A nanobody against a bacterial response regulatory domain

The target was a response regulatory domain-containing protein from an Anaerolineales bacterium, possibly just one domain of it. The site considered here spans helices, strands and loops, and mixes charged with nonpolar side chains.

Target sequence: MKTPQALIVEDVSDLSIIFSKAVTAAGYEATCLADGQIAQTYLANHIPDLLVLDIHLPGLRGDMLLKQVQEDTRFSKTKIIIVTADTRRGDELREDADLVLQKPVSYLQLRDLSSRLTAVMDHLHTKPFHSECN

Starting nanobody: QVQLVETGGGLVQAGGSLRLSCAASGNDYARINMGWFRQAPGKQRELVAAINLLDITNYADSVKGRFTISRDNTKGSVYLQMNSLKPEDTAVYYCAATAIDSGHGRKKYWGRGTQVTVSS

Predicted starting complex, target first:
Amino acid sequence: MKTPQALIVEDVSDLSIIFSKAVTAAGYEATCLADGQIAQTYLANHIPDLLVLDIHLPGLRGDMLLKQVQEDTRFSKTKIIIVTADTRRGDELREDADLVLQKPVSYLQLRDLSSRLTAVMDHLHTKPFHSECN
Amino acid sequence: QVQLVETGGGLVQAGGSLRLSCAASGNDYARINMGWFRQAPGKQRELVAAINLLDITNYADSVKGRFTISRDNTKGSVYLQMNSLKPEDTAVYYCAATAIDSGHGRKKYWGRGTQVTVSS
């Protein structure tokens, strides 16, 4: 299997480093971008296996970027983790992502959740909902 | 196409309990998030409880400590245990799921709803 690719979109450099280290420890090769419009351009030409997205970004807003990824079938297998400090916004977006994490998000938390999410998604793609009664 | 069917609604006295069930069925899809929403007459539909792929749960403040969401991954079912029911919990309860549709990306599916009525 090729190394799964992660895109981290986070404008705070210290957080971006923590997130990068966490997803790398979870087995991903990480790319970090700090601007929503740069991330949009990147996604036009790349399909990551994992997207870690801060909703509050300079440039194109993170929720607009999320909407574009959700509506584009190229990203149907892309795992989506939203990171936000805004509890109300996080609740509104909870159905739009695989995970919504409230800041502060620790290295260990993101590492473990990224790893577990990969394992669960692989399982779902190999066993359709109705296929077995075991 | 995913179909969601709710059961377990009904009339109950204040302080009582109900258990809602939602069965999901359909052809080839990957379920991501499942949850329960409710809509009282004249009000907007609101989130009650949600559970994700990792079994991490989220609850509305108004039901926290009284309601418990769970899922059975082998049956594809999601449940809502509602304890200490209050008249303000009276609403139509909807099961919802977000799933990956191979032709349309992520898609949200809704059940038909089940009435819960809590009498004082």
């Amino acid at each position: 299997m090729k190394t799964p690719q992660a895109l981290i979109v986070e404008d705070v450099s210290d957080l971006s480093i923590i997130f990068s280290k966490a997803v790398t420890a979870a087995g991903y090769e990480a790319t970090c971008l700090a601007d929503g419009q740069i991330a949009q351009t990147y996604l036009a030409n790349h399909i990551p296996d994992l997207l870690v997205l801060d909703i509050h970004l300079p440039g194109l807003r993170g929720d607009m970027l999320l909407k574009q990824v959700q509506e584009d079938t190229r990203f149907s297998k892309t795992k989506i983790i939203i990171v936000t400090a805004d509890t109300r916004r996080g609740d509104e977006l909870r159905e739009d992502a695989d995970l919504v994490l409230q800041k502060p998000v620790s290295y260990l938390q993101l590492r473990d959740l990224s790893s577990r999410l990969t394992a669960v998604m692989d399982h779902l793609h190999t066993k359709p909902f109705h296929s077995e009664c075991n | 196409q995913v179909q969601l069917v709710e059961t377990g609604g009904g009339l109950v006295q204040a302080g009582g309990s109900l258990r809602l069930s939602c069965a999901a069925s359909g052809n080839d899809y990957a379920r991501i998030n499942m949850g329960w929403f409710r809509q009282a007459p004249g009000k907007q539909r609101e989130l009650v409880a949600a559970i994700n792929l990792l079994d991490i749960t989220n609850y509305a403040d108004s039901v926290k400590g009284r309601f418990t969401i769970s899922r059975d991954n082998t049956k594809g079912s999601v449940y809502l245990q509602m304890n200490s029911l209050k008249p303000e919990d009276t609403a139509v309860y909807y099961c919802a799921a977000t799933a990956i549709d191979s032709g349309h990306g992520r898609k949200k599916y809704w059940g038909r709803g089940t009435q819960v009525t809590v009498s004082s």

All structures and shifts in binding described here were computed, not measured. Residues are numbered sequentially along each chain, not by an antibody scheme. Every change was made in the binder, on the running best.

The first trial combined D28E in CDR1 with G103A in CDR3. The starting design had no reliable pose, so neither old residue had known partners. The predicted interface was about as good as before, and the start remained the running best. E28 rested on target F129 and A103 grazed target T73, apparently to little effect.

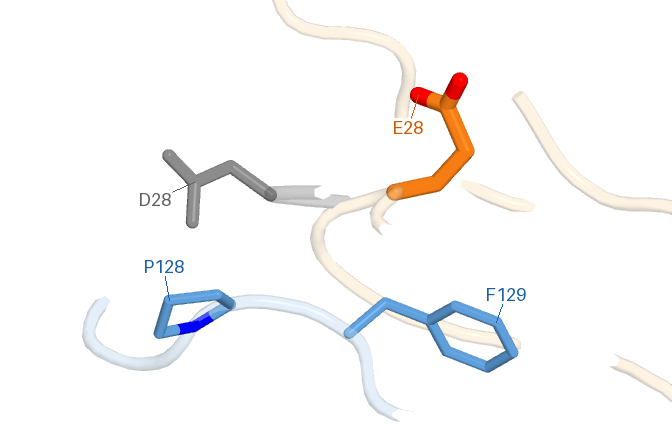
D28E near target P128 and F129, with the old side chain gray, the new one orange and target residues blue. These views use one predicted model apiece and draw its polar contacts as dashes; the text goes by what most predictions agree on, which may be fewer bonds.

The second trial made L54Y in CDR2 and I100H in CDR3, again with no established contacts. The variant was predicted to bind more weakly and was dropped. It too lacked a dependable pose, leaving no contacts to explain the result.

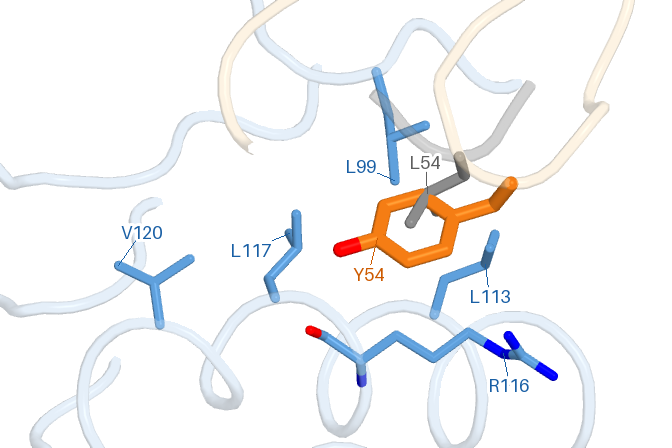
L54Y with target L99, L113, R116, L117 and V120.

The third trial applied N58H in CDR2 and T98G in CDR3 to the still unplaced start. The binder showed a large predicted gain in affinity and became the running best. H58 hydrogen-bonded to target D91 and R94 and lay against the arginine, while G98 only brushed target E95. A histidine ring can both donate and accept hydrogen bonds, which may suit this charged pair, and glycine may have made room. Neither change was tested alone.

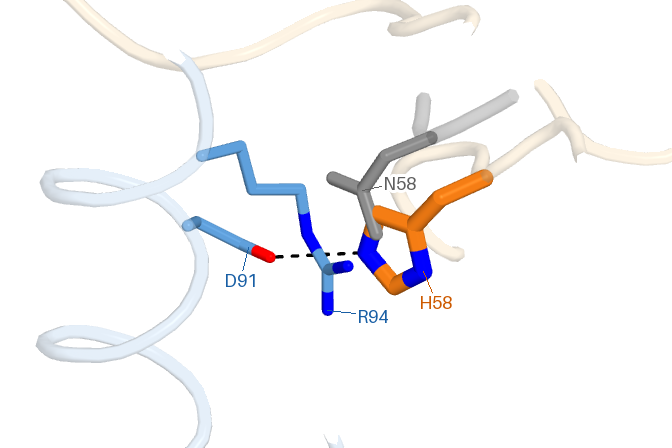
N58H with target D91 and R94.

Next came R31D in CDR1. The arginine had hydrogen-bonded to the backbone of target S76 and T78, lain against target K79, D98 and V120, and formed salt bridges with target D98 and D122. The change likely made a looser binder and was discarded. D31 had only a salt bridge to target K79, presumably too short and wrongly charged to replace that network.

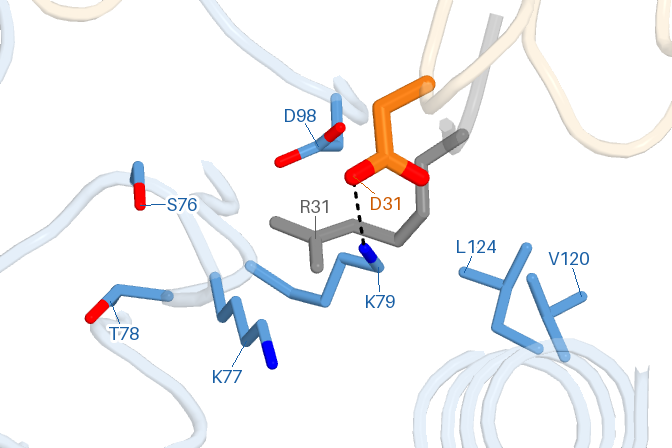
R31D with target S76, T78, K79, D98 and V120.

The fifth trial paired N33P in CDR1 with H104G in CDR3. N33 had hydrogen-bonded to the backbone of target A97 and D98, and H104 had skimmed target Q70, E71 and T73. Binding was expected to be stronger, and both changes were kept. P33 rested on target E95, and G104 grazed target T73 and S76. The pose shifted: binder L53 gained target K79 and L99, and binder R106 reached the backbone of target T78, while binder R31 lost its bonds to target S76, T78 and D98. The benefit may have come from this reseating as a whole.

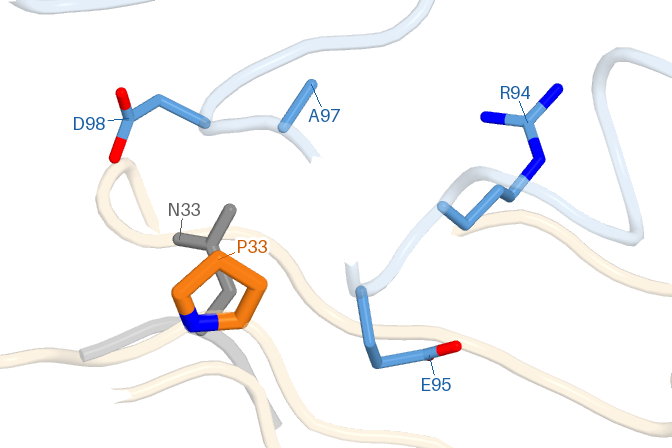
N33P with target R94, E95, A97 and D98.

L53I then altered a CDR2 leucine lying against target K79, D98, L99 and L117. The prediction was an affinity gain, and this became the running best. I53 kept all those partners except L99. The contacts do not explain the gain, although branching nearer the backbone may have steadied the loop.

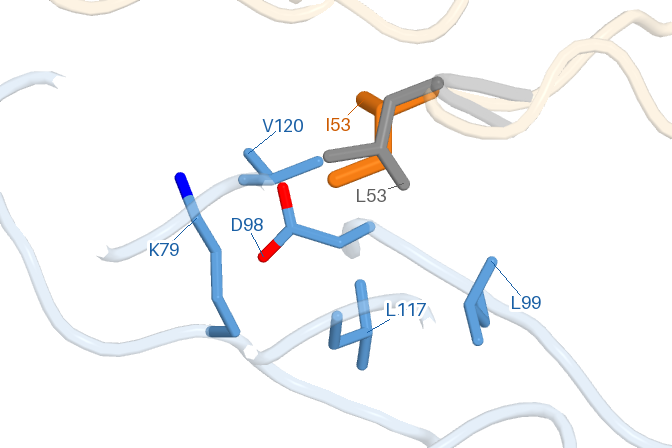
L53I with target K79, D98, L99 and L117.

The seventh trial joined M34L in CDR1 to A96S in CDR3. M34 had grazed target E95, and A96 had sat against it. The predicted interface was far worse, and the pair was dropped. L34 still grazed E95, and S96 hydrogen-bonded to it. The new bond may not have repaid the cost of burying a hydroxyl, or the leucine may have disturbed the nanobody's core.

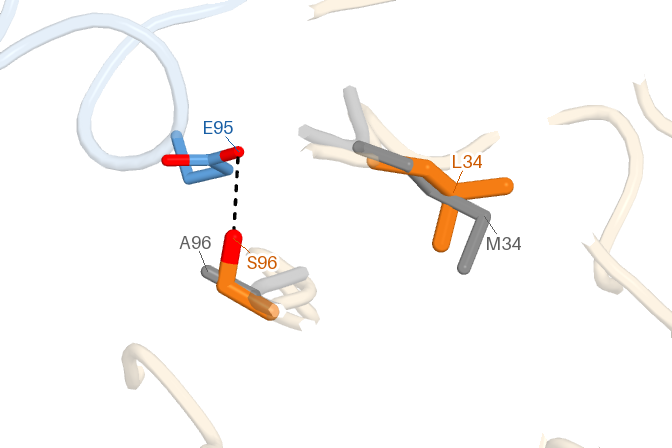
A96S and M34L with target E95.

R106G removed a CDR3 arginine that lay against target Q70 and I80, made a main-chain hydrogen bond with target Q70, bonded to the backbone of target T78 and formed a salt bridge with target D98. Much weaker binding was predicted, and the arginine stayed. The variant had no reliable pose, suggesting that R106 anchored the loop.

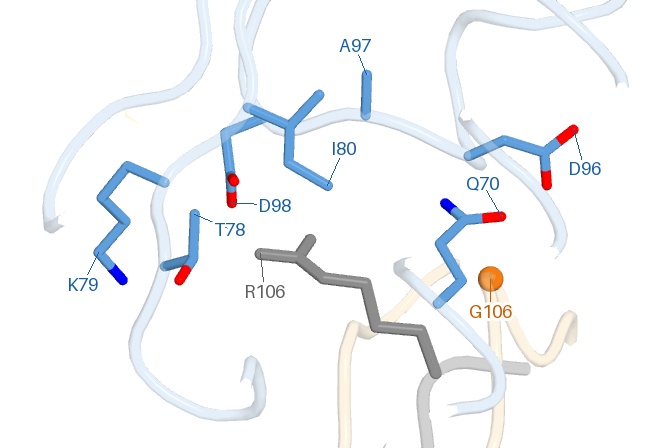
R106G with target Q70, T78, I80 and D98.

P33E replaced the proline resting on target E95. The binder showed a large computed loss of affinity, so proline was retained. In a different pose, E33 formed a salt bridge with target R94 and touched target L99. An acid was probably unwelcome beside target E95, and the loop also lost proline's rigidity.

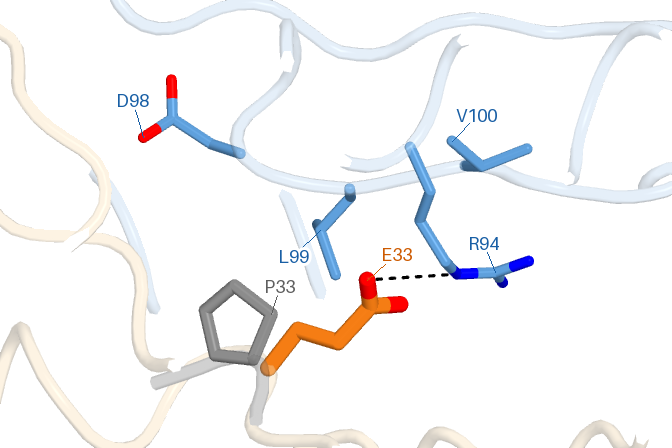
P33E with target R94, D98 and L99, the old binder laid onto the new pose.

G103R changed a CDR3 glycine that scarcely met target T73. It likely made the binder neither tighter nor looser and was not adopted. R103 touched T73 just as faintly, which, like the earlier alanine, suggested a position at the margin of the interface.

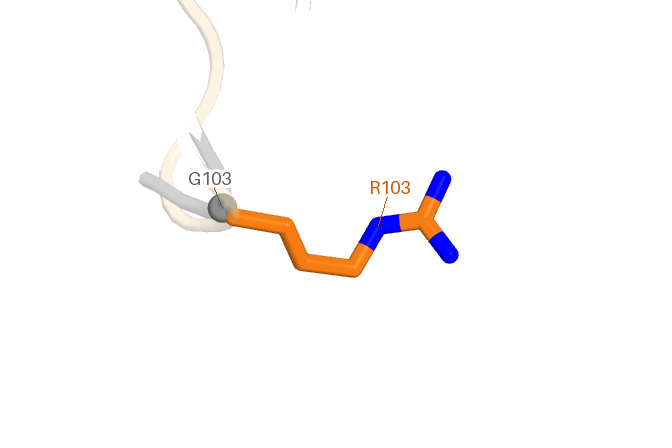
G103R, with no target residue close enough to be drawn.

R106N revisited the arginine that engaged target Q70, T78, I80 and D98. Binding was expected to be far weaker, and the change was rejected. N106 merely lay against target Q70. Together with the glycine result, this implied a need for arginine's reach, its charge or both.

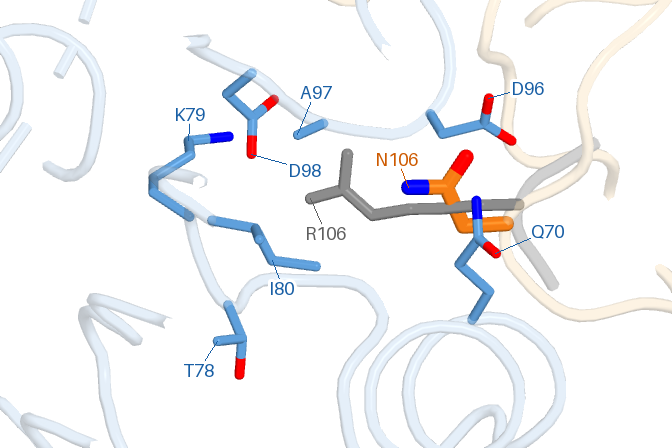
R106N with target Q70, T78, I80 and D98.

L54Y was then tried alone. The leucine now nestled against target L99, R116 and L117, and its backbone hydrogen-bonded to R116. The prediction was a large affinity loss, and leucine stayed. Y54 touched the same residues plus target L113 and bonded to the backbone of target L113 and L117, but binder I53 lost target K79, D98 and L117. The larger ring seemed to gain contacts by displacing its neighbor.

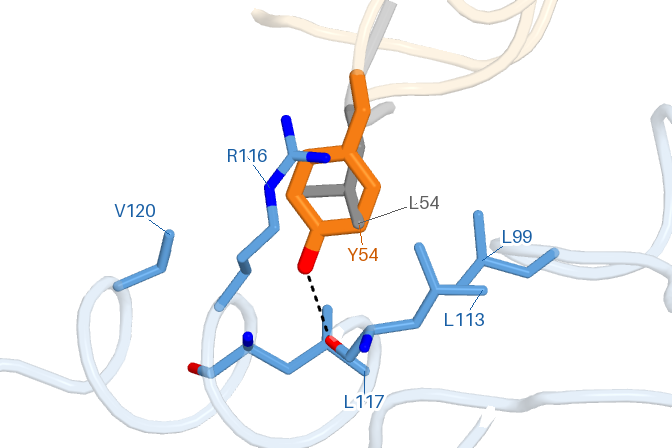
L54Y with target L99, L113, R116 and L117.

The thirteenth trial combined N52I in CDR2 with G104L. N52 had rested on target L99, and G104 had brushed target T73 and S76. The predicted interface was much poorer, and neither change was kept. No dependable pose emerged, so the contacts offered no explanation, though either substitution could have reshaped its loop.

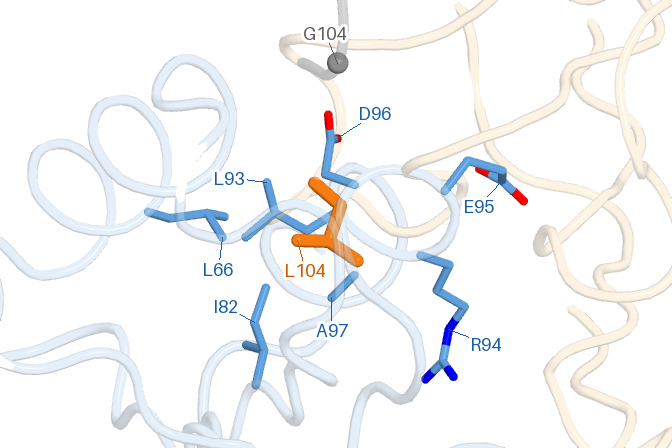
G104L with target L93, R94, E95, D96 and A97, the variant laid onto the earlier design's pose.

R31S came with A50V in CDR2. By now R31 lay only against target V120, and A50 against target R94. The variant was predicted to bind far more weakly and was set aside. S31 had no lasting contact, while V50 touched target R94 and E95. Binder H58 regained a hydrogen bond to target R94, but binder Q44 lost one to target R88. The shorter residue at 31, crowding at 50, or both could have been responsible.

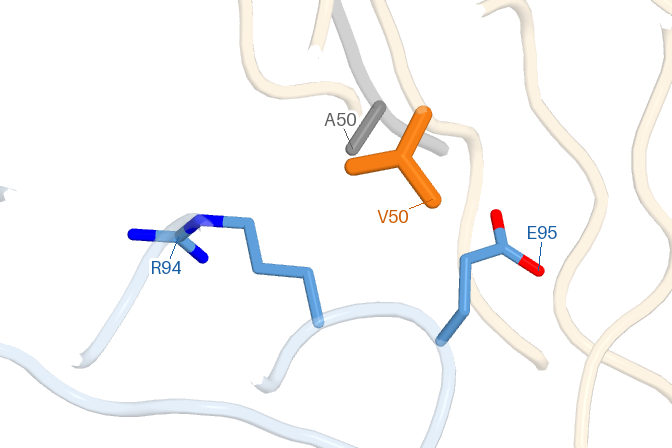
A50V with target R94 and E95.

Two CDR1 changes followed, R31W and G35P. R31 had touched target V120, and the backbone of G35 had hydrogen-bonded to target E95. A large loss of affinity was computed, and both were discarded. W31 found no stable partner, and P35, lacking an amide hydrogen, merely pressed against E95. Binder A50 lost target R94, and binder I53 lost target K79 and L117. The missing backbone bond was a plausible cause, though it was not isolated.

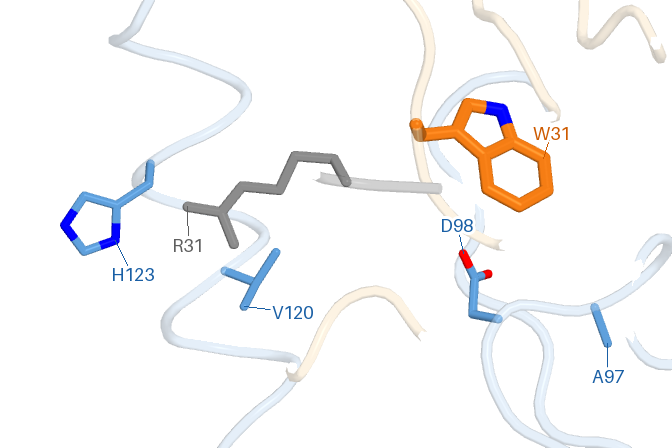
R31W with target A97, D98, V120 and H123.

P33Y was paired with H58Q. P33 had rested on target E95, while H58 had bonded to target D91 and lain against target R94. The changes likely made a far looser binder and were dropped. No reliable pose remained. Tyrosine may have been too bulky, or glutamine a poor substitute for the ring.

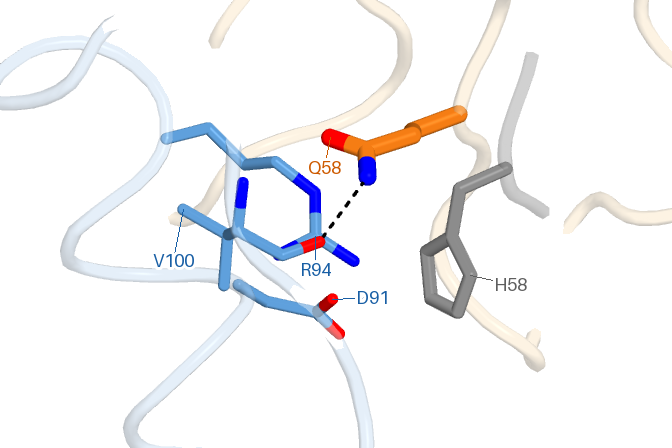
H58Q with target D91, R94 and V100.

Another trial combined L54G with I100H. L54 had engaged target L99, R116 and L117, and I100 had touched target S76. Binding was expected to be much weaker, and the running best stood. The variant could not be placed with confidence. Removing leucine presumably left a nonpolar patch uncovered, but I100H, also present in the second trial, may have contributed.

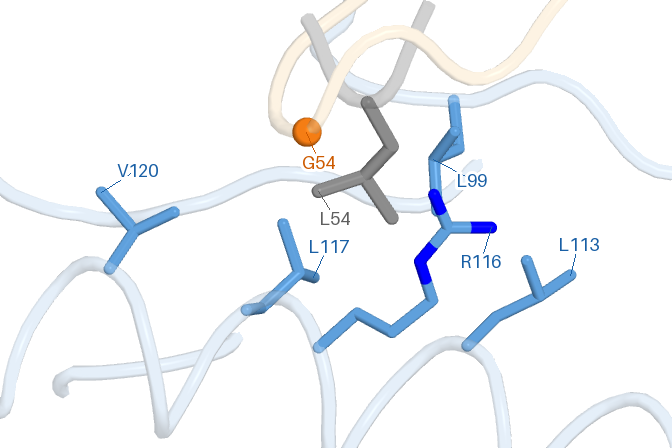
L54G with target L99, L113, R116 and L117.

The best design overall was that of the sixth trial, carrying N33P, L53I, N58H, T98G and H104G. It had a confidently modelled interface and was predicted to bind far better than the start.

Final nanobody: QVQLVETGGGLVQAGGSLRLSCAASGNDYARIPMGWFRQAPGKQRELVAAINILDITHYADSVKGRFTISRDNTKGSVYLQMNSLKPEDTAVYYCAAGAIDSGGGRKKYWGRGTQVTVSS

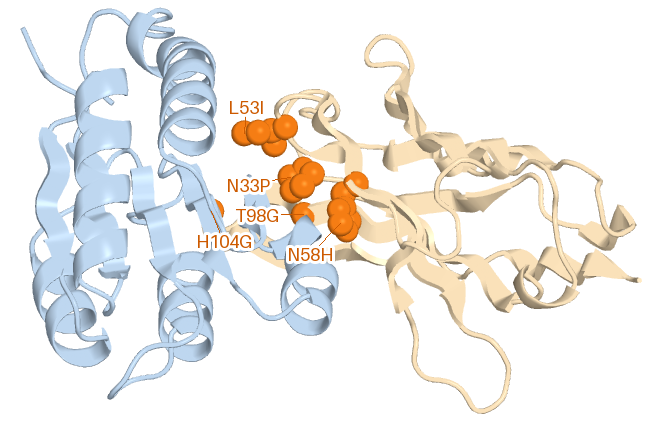
The final complex, with the target pale blue, the binder pale orange and side chains that differ from the start as orange spheres.

For this target, the predictions favored three areas of contact. One was arginine at binder 106, reaching target D98 and the T78 backbone. Another was a pair of medium aliphatic side chains, isoleucine at 53 and leucine at 54, covering target K79, L99, R116 and L117. The third surrounded target E95 with compact binder residues, P33, G35 and A96, with A50 and H58 meeting target R94 and H58 also bonding to target D91. Support for these smaller residues and the histidine came mostly from paired changes. Binder R31 appeared worth keeping, and binder F37, Q44, L47 and K108 added untested contacts, including a salt bridge from K108 to target D96. Position 103 seemed tolerant.

The predictions disfavored a short side chain at 106, tyrosine at 54 and an acid at 31 or 33, and probably also the loss of the backbone donor at 35. A new hydrogen bond or salt bridge did not by itself signal better predicted binding, particularly when it displaced existing contacts.